Recognition of a Phaseolus S-protein homolog by a minibinder

The site on this S-protein homolog from Phaseolus poses a problem of mixed chemistry. Its strands display aliphatic and aromatic side chains among polar ones, and an acidic loop lies alongside. A partner must cover the nonpolar patches while compensating the polar groups for the water they lose.

Target sequence: MSVTVKKFFLLFLLVQPSTSISFGPKITVVVQNGLQGGRDMLLHCESADDDLGVQLIHPNNSFQWKFQNNVFGRTLFHCSFQWESVLHKFVIYKTSRDHNTCHICNWIVKEDGPCLIFSGRTDCYNWNSLEER

Starting binder, 70 residues: QEEDEEDDPDMRSLRRFLAQDDEELIKNLEKRVAEVRKRRAKHAGIPTVTMKLSGGTEYTFTNDAALAAQ

In silico complex, binder last:
């Protein structure tokens, strides 16, 4: 046990105070109600840090939010999607899946699943296939 | 860096979310809609409302009451 080892440990801690410093780009998630038949959609999204509250989205309208994805964090937003007697759950943003895919992540929600709109391409997911993660 | 998913606050939030009773949420649909409409009425006349949350998230919603008046 040497003073040199303790100094090195303290310097290492000083190099790592970046948890309070937000790096990386702002991320925008957009969720559009793409349901047919003129149905409204209730959306309720949360992360560990923030509760976005219940949102009512009329046909073709959107709800969006912005956050900063830290380089060491595992930012995750989970949402419930509800219309009539239907309820679905989906992880709408997860850093490990999405940070290399979109910084503006445009989702259109359809009856069978959410679809990510991206570079003129639409990637649709089935509600059940997302249960595995 | 330690990557233990059991200690991750976001994974804890997700597990709590997945454990929620789906039938309770479905039964409360009309109540949840009424709560949203009441909140939006507080911002009457403002077509787009931006809210900043303590965790750093900022969200925006379209105020249906303002749009319906058009």
């Amino acid at each position: 046990m040497s003073v040199t080892v303790k100094k090195f440990f303290l310097l290492f801690l000083l190099v790592q105070p970046s948890t309070s410093i937000s790096f990386g780009p702002k991320i925008t998630v957009v969720v559009q109600n793409g349901l047919q038949g003129g149905r409204d959609m209730l959306l309720h999204c949360e992360s560990a840090d923030d509760d976005l509250g219940v949102q009512l989205i009329h046909p073709n309208n959107s709800f969006q939010w912005k956050f900063q994805n830290n380089v060491f964090g595992r930012t995750l937003f989970h949402c419930s999607f509800q219309w009539e007697s239907v309820l679905h759950k989906f992880v709408i943003y997860k850093t490990s899946r999405d940070h290399n895919t979109c910084h503006i992540c445009n989702w259109i929600v359809k009856e069978d699943g959410p679809c990510l709109i991206f570079s003129g391409r639409t990637d649709c997911y089935n509600w059940n296939s997302l249960e595995e993660r | 860096q330690e990557e233990d998913e059991e200690d991750d606050p976001d994974m804890r939030s997700l597990r709590r979310f997945l454990a929620q009773d789906d039938e309770e949420l479905i039964k409360n649909l009309e109540k949840r809609v009424a709560e949203v409409r009441k909140r939006r009425a507080k911002h009457a006349g403002i077509p787009t409302v931006t809210m900043k949350l303590s965790g750093g998230t900022e969200y925006t919603f379209t105020n249906d009451a303002a749009l319906a008046a058009q």

All structures and effects on binding here are computed, not measured. Each mutant is made from and compared with the reference, the best design so far.

1. Provided Asp22→Gly/Tyr59→Arg is present, the binder's hold is predicted to loosen greatly. In the reference, Asp22 forms a salt bridge with target Lys89, and Tyr59 lies against target Leu52, Phe63 and Trp65. The mutant has no reliable placement; losing the ion pair or putting charge on a nonpolar patch could each be responsible.

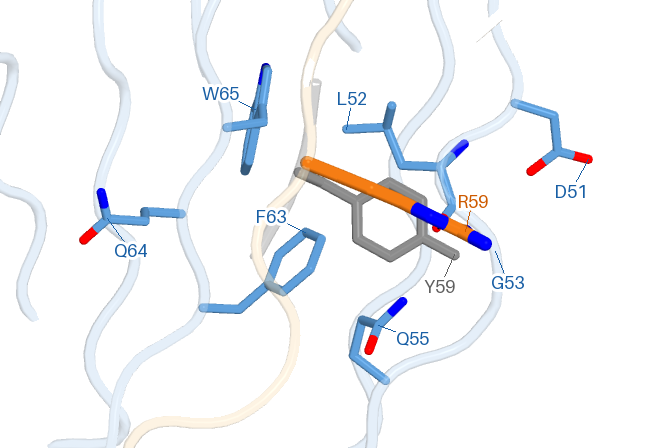
Tyr59→Arg near target Leu52, Phe63 and Trp65, with the old side chain gray, the new one orange and target residues blue. In every panel, a dashed line is a polar contact in that particular model; the text counts only contacts that most of the models share.

2. What Leu29→Ile/Tyr59→Ile does is leave predicted binding about as it was. Ile29, in the second helix, keeps target Leu42 but trades Gln82 and Glu84 for Trp83. Ile59, on the second strand, retains the tyrosine's partners, suggesting that an aliphatic group can serve there.

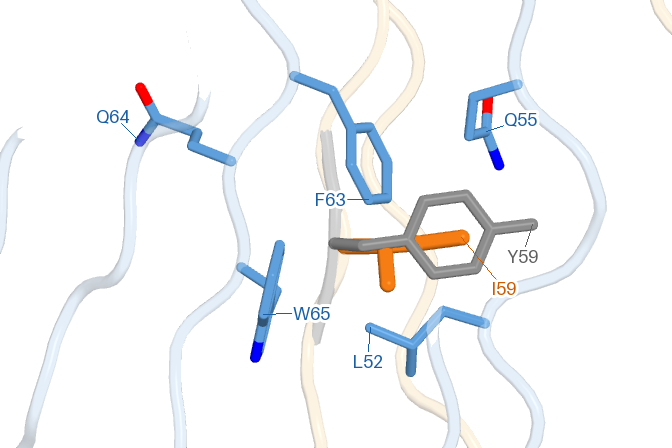
Tyr59→Ile beside target Leu52, Phe63 and Trp65.

3. Phe17→Leu/Asp22→Glu/Arg32→Gly pushes predicted binding upward. Leu17, in the first helix, keeps target His78 and Lys89 but releases Cys79 and Ser80. Glu22 stays against target Leu87 without the salt bridge. Gly32 gives up arginine's hydrogen bond to target Gln82, which binder Glu30 now engages. The contacts do not readily explain the gain. All three mutations enter the reference.

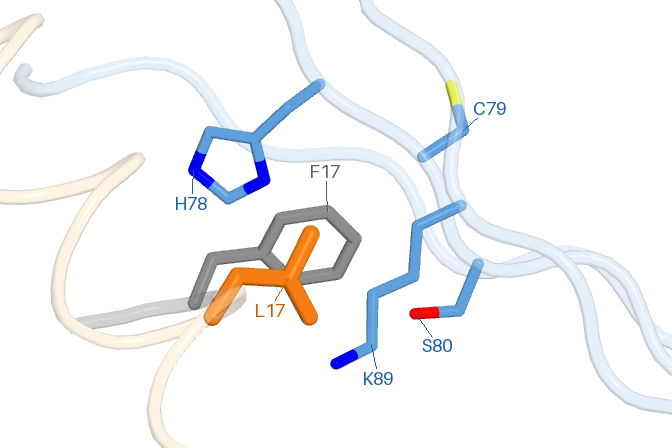
Phe17→Leu beside target His78, Cys79, Ser80 and Lys89.

4. With Val36→Ile/Gly55→Lys/Tyr59→Asn, the modelled hold loosens greatly. Ile36 preserves valine's contacts, but Lys55 loses glycine's backbone hydrogen bond to target Asp50, and Asn59 leaves target Phe63 and Trp65. Binder Thr57 also sheds contacts. A small amide is probably poor cover for aromatic rings, though the loop mutation may matter as much.

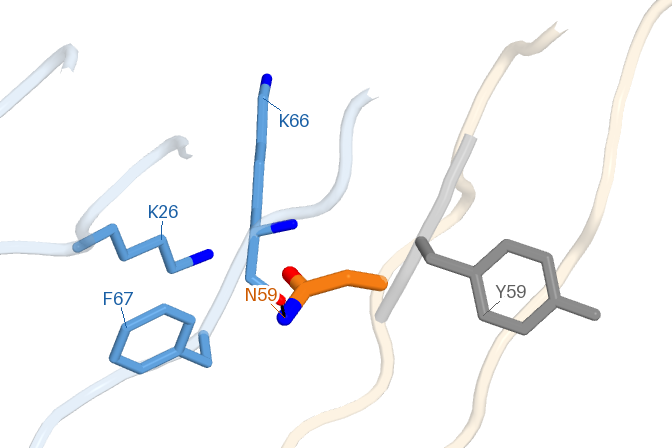
Tyr59→Asn, with the old binder laid onto the new pose and target Lys26, Lys66 and Phe67 drawn.

5. The computed effect of Leu14→Ile/Glu22→Leu is a large reduction in binding. Position 14 loses target His78 and Val91, position 22 loses target Leu87, and the binder shifts. Isoleucine's branch near the backbone may suit the helix poorly, or removing the carboxylate may be at fault.

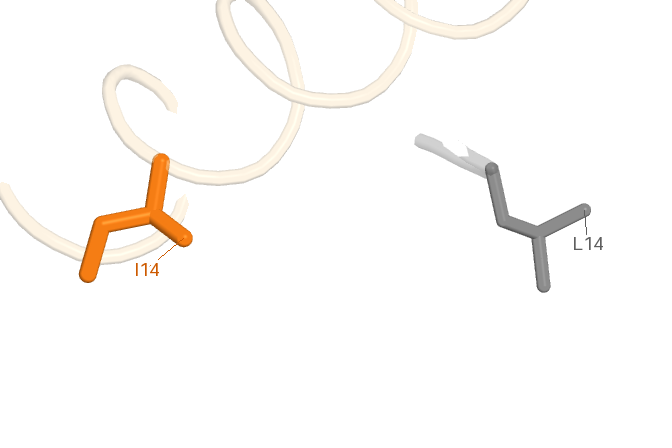
Leu14→Ile, with the old binder laid onto the new pose and no target residue near enough to draw.

6. Leu53→Arg/Thr60→Ile drives predicted binding sharply downward. Arg53, on the first strand, gains a salt bridge to target Asp50 but abandons target Leu52, while Ile60 keeps its backbone pairing with target Gln64. Binder Gly55 and Thr57 lose their backbone hydrogen bonds to that same aspartate, so the ion pair may displace a better arrangement.

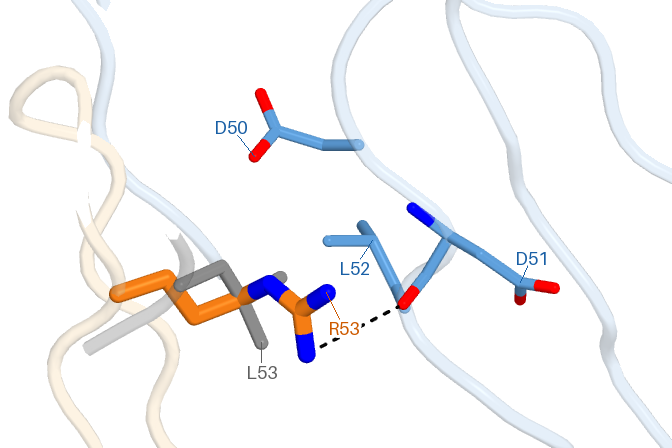
Leu53→Arg beside target Asp50, Asp51 and Leu52.

7. Provided Leu17→Lys/Leu53→Phe is present, the hold is expected to loosen. Phe53 keeps target Asp50 and Leu52 and adds Asp51, but Lys17 loses target His78 and Lys89. The pose shifts, and binder Asp10 lets go of target Ala48 and Leu76. Repulsion between the lysines is a plausible cause.

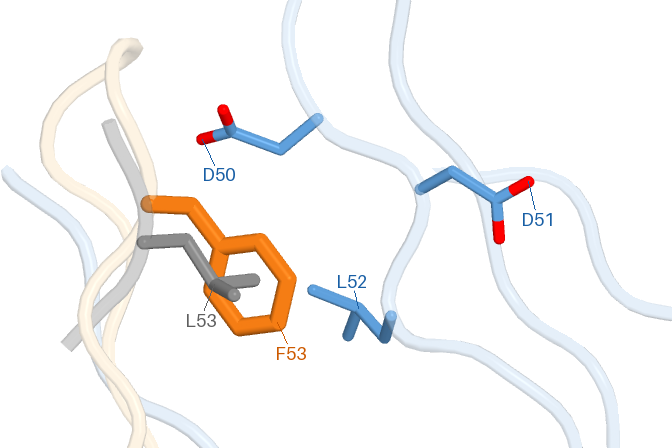
Leu53→Phe beside target Asp50, Asp51 and Leu52.

8. What Met11→Trp/Ser13→Gln/Ser54→Lys does is greatly reduce predicted binding. Ser13 hydrogen-bonds to target His78, whereas Gln13 finds no lasting partner. Trp11 loses methionine's slight touch on target Leu76, and position 54 still only grazes target Asp50. Binder Asp10 disengages too, suggesting that the bulkier first helix cannot seat.

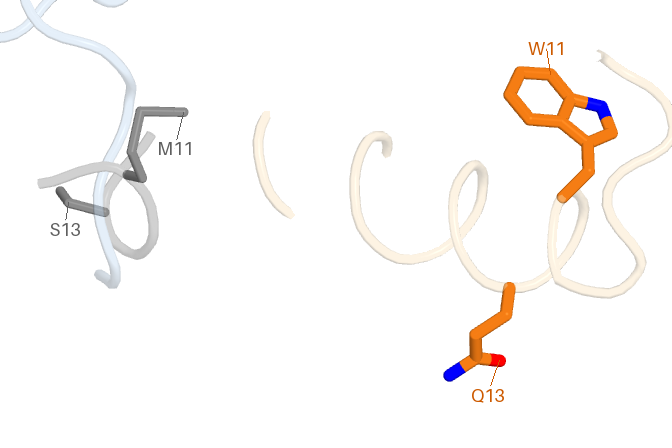
Ser13→Gln and Met11→Trp, with the old binder laid onto the new pose and no target residue near enough to draw.

9. Gly32→Ala/Thr57→Val pushes computed binding far downward. Ala32 meets target Val54 more fully than glycine does. Val57 resembles threonine in shape but lacks its hydroxyl, and it loses the hydrogen bonds to target Asp50 and the contact with target Leu52. Covering a carboxylate without donating to it is probably costly, although the alanine may contribute.

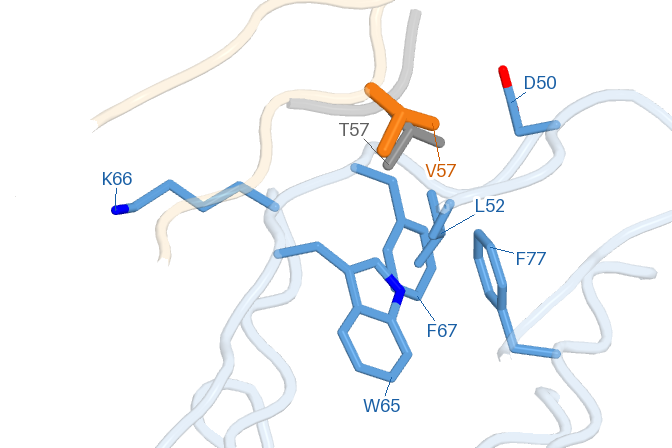
Thr57→Val among target Asp50, Leu52, Trp65, Lys66, Phe67 and Phe77.

10. With Leu25→Val/Gly32→Met/Gly56→Glu, the predicted hold is much looser. Val25 keeps target Leu87, and Met32 reaches target Val54 and Gln82, while binder Ile26 and Leu29 lose contacts nearby. Glu56 exchanges a backbone hydrogen bond to target Asp50 for a salt bridge with target Lys26. The new interactions seem not to repay those displaced.

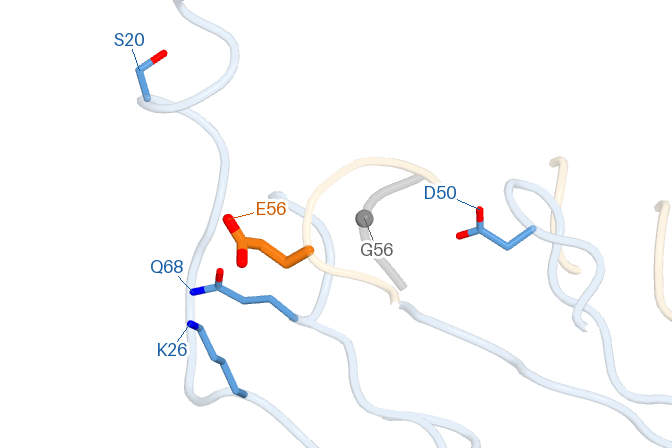
Gly56→Glu with target Ser20, Lys26, Asp50 and Gln68.

11. Asp10→Gln/Leu17→Met leaves modelled binding essentially unchanged. Gln10, in the first helix, keeps the hydrogen bond to the backbone of target Ala48, adds bonds to target Asp49 and the Leu76 backbone, and reaches target Arg74 and Thr75. Met17 keeps leucine's neighbors but loses the backbone hydrogen bond to target Lys89. Gain and loss may cancel.

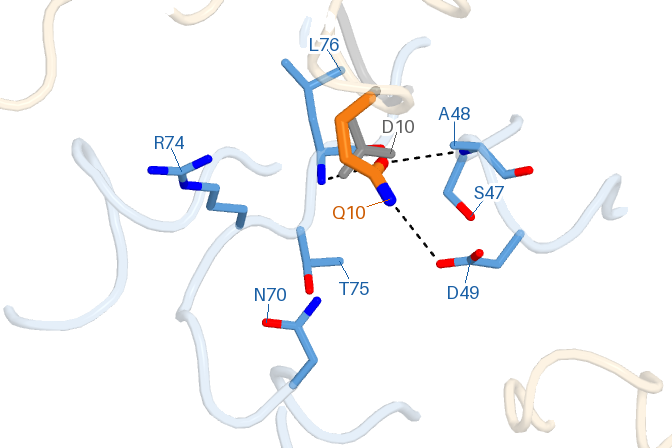
Asp10→Gln among target Ala48, Asp49, Arg74, Thr75 and Leu76.

12. Leu29→Ile/Gly32→Arg/Tyr59→Ile sends predicted binding steeply downward. Ile29 loses target Gln82, and Ile59 covers target Leu52, Phe63 and Trp65. Arg32 hydrogen-bonds to target Ser80 and Gln82, while binder Ile26 and Glu30 lose that glutamine. The isoleucines are tolerated in mutant 2, so suspicion falls on arginine, although the background differs.

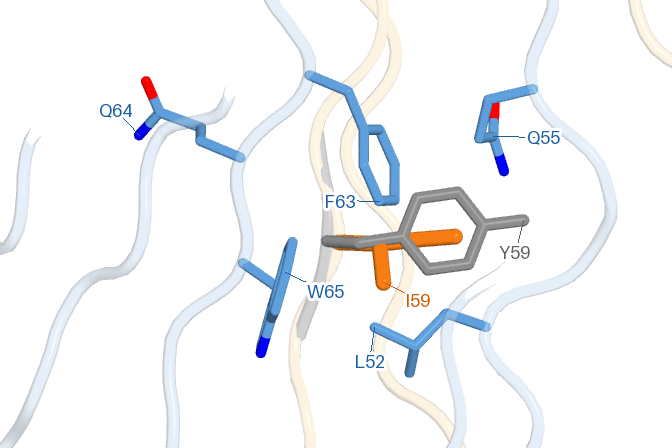
Tyr59→Ile with target Leu52, Gln55, Phe63, Gln64 and Trp65.

13. Provided Asp10→Gln/Val36→Met is present, the hold is predicted to tighten. Gln10 hydrogen-bonds to the backbone of target Leu76 as well as Ala48, and extends to Arg74 and Thr75; its amide can donate where a carboxylate cannot. Met36 keeps target Gln55 and Leu56 but leaves Val54, and binder Arg39, Arg40 and Thr60 lose hydrogen bonds. Neither mutation can be credited alone, and both join the reference.

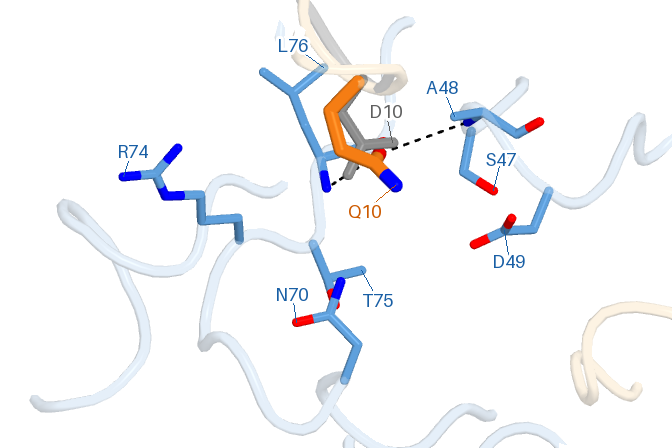
Asp10→Gln beside target Ala48, Arg74, Thr75 and Leu76.

14. What Leu29→Ile/Ser54→Pro does, by computation, is leave binding much as it was. Ile29 rests against target Gln82 as leucine does. Position 54, in a loop, only brushes target Asp50 with either residue, which may explain why proline is tolerated.

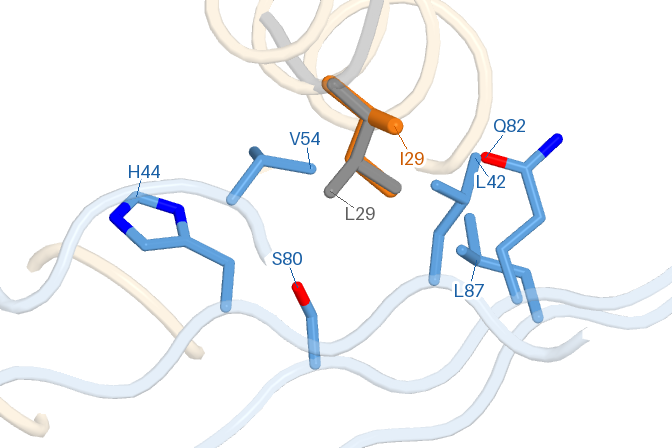
Leu29→Ile among target Leu42, Val54, Gln82 and Leu87.

15. Glu3→Asp/Leu17→Phe/Glu22→Asp moves predicted binding in neither direction. Position 3 remains unengaged, and Asp22 keeps target Leu87. Phe17 regains target Cys79 and Ser80 but lacks the backbone hydrogen bond to target Lys89. These reversions cost little, which points indirectly to Gly32 as the useful mutation in mutant 3.

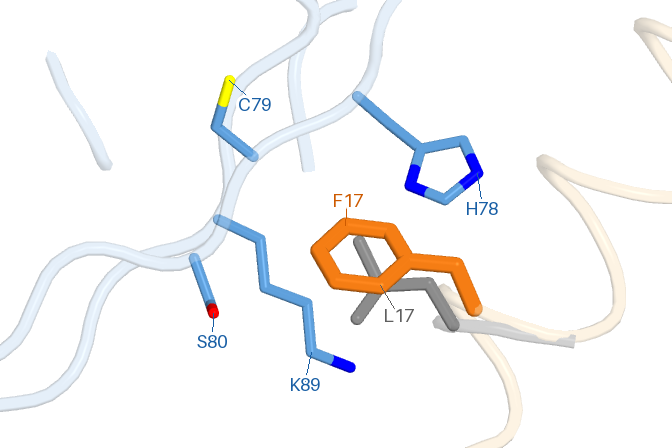
Leu17→Phe beside target His78, Cys79, Ser80 and Lys89.

16. With Val33→Ile/Tyr59→Phe, the computed hold loosens. Ile33 still meets target Leu42, and Phe59 still covers target Leu52, Phe63 and Trp65. One adds a carbon and the other removes a hydroxyl, but the unchanged contacts do not explain the decline.

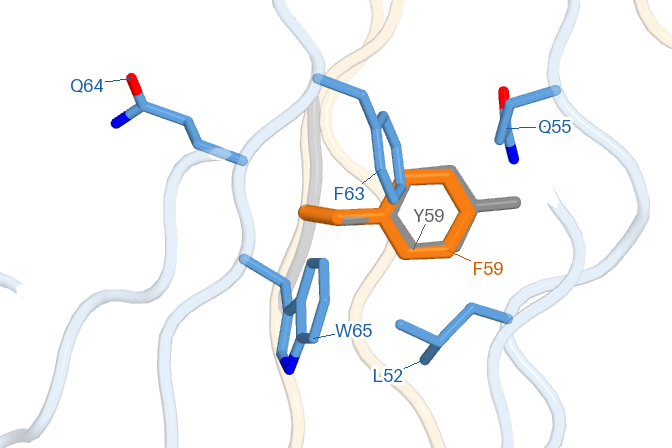
Tyr59→Phe beside target Leu52, Phe63 and Trp65.

17. Leu29→Ile/Val33→Glu is predicted to reduce binding greatly. Ile29 moves from target Gln82 to Leu42, Glu33 takes valine's place against that leucine, and binder Met36 slides off target Leu56. Since Ile29 is tolerated in mutant 14, the likelier cause is a carboxylate set against nonpolar surface.

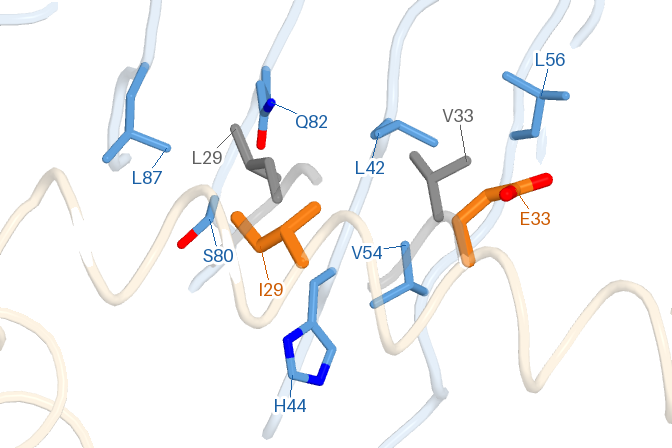
Leu29→Ile and Val33→Glu with target Leu42, Val54, Leu56 and Gln82.

The best design is mutant 13, which carries Asp10→Gln/Phe17→Leu/Asp22→Glu/Arg32→Gly/Val36→Met. Its interface is modelled with confidence, and its predicted binding is far better than the starting binder's.

Final sequence: QEEDEEDDPQMRSLRRLLAQDEEELIKNLEKGVAEMRKRRAKHAGIPTVTMKLSGGTEYTFTNDAALAAQ

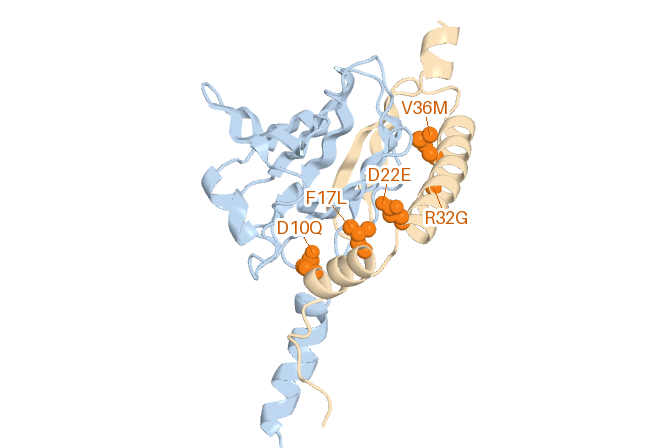
The final complex, with the target pale blue, the binder pale orange and side chains that differ from the start as orange spheres.

The predictions favor three zones of contact, although the paired and triple mutations make each assignment an inference. On the binder's first helix, they favor Gln10 bonding to the target backbone, a small Ser13 at target His78, Leu14 against target Leu76 and Val91, and a nonpolar residue at 17 beside target Lys89. On the second, they favor an acid at 22, leucine or isoleucine at 29, glycine at 32, valine at 33 against target Leu42, and methionine at 36 against target Leu56. In the strand region, they favor Leu53 on target Leu52, Gly55, Gly56 and the Thr57 hydroxyl around target Asp50, and tyrosine, or perhaps isoleucine, at 59 over target Phe63 and Trp65.

They disfavor charged or small polar groups on the nonpolar patches, added bulk at 13 or 32, and salt bridges gained at the expense of backbone hydrogen bonds to target Asp50.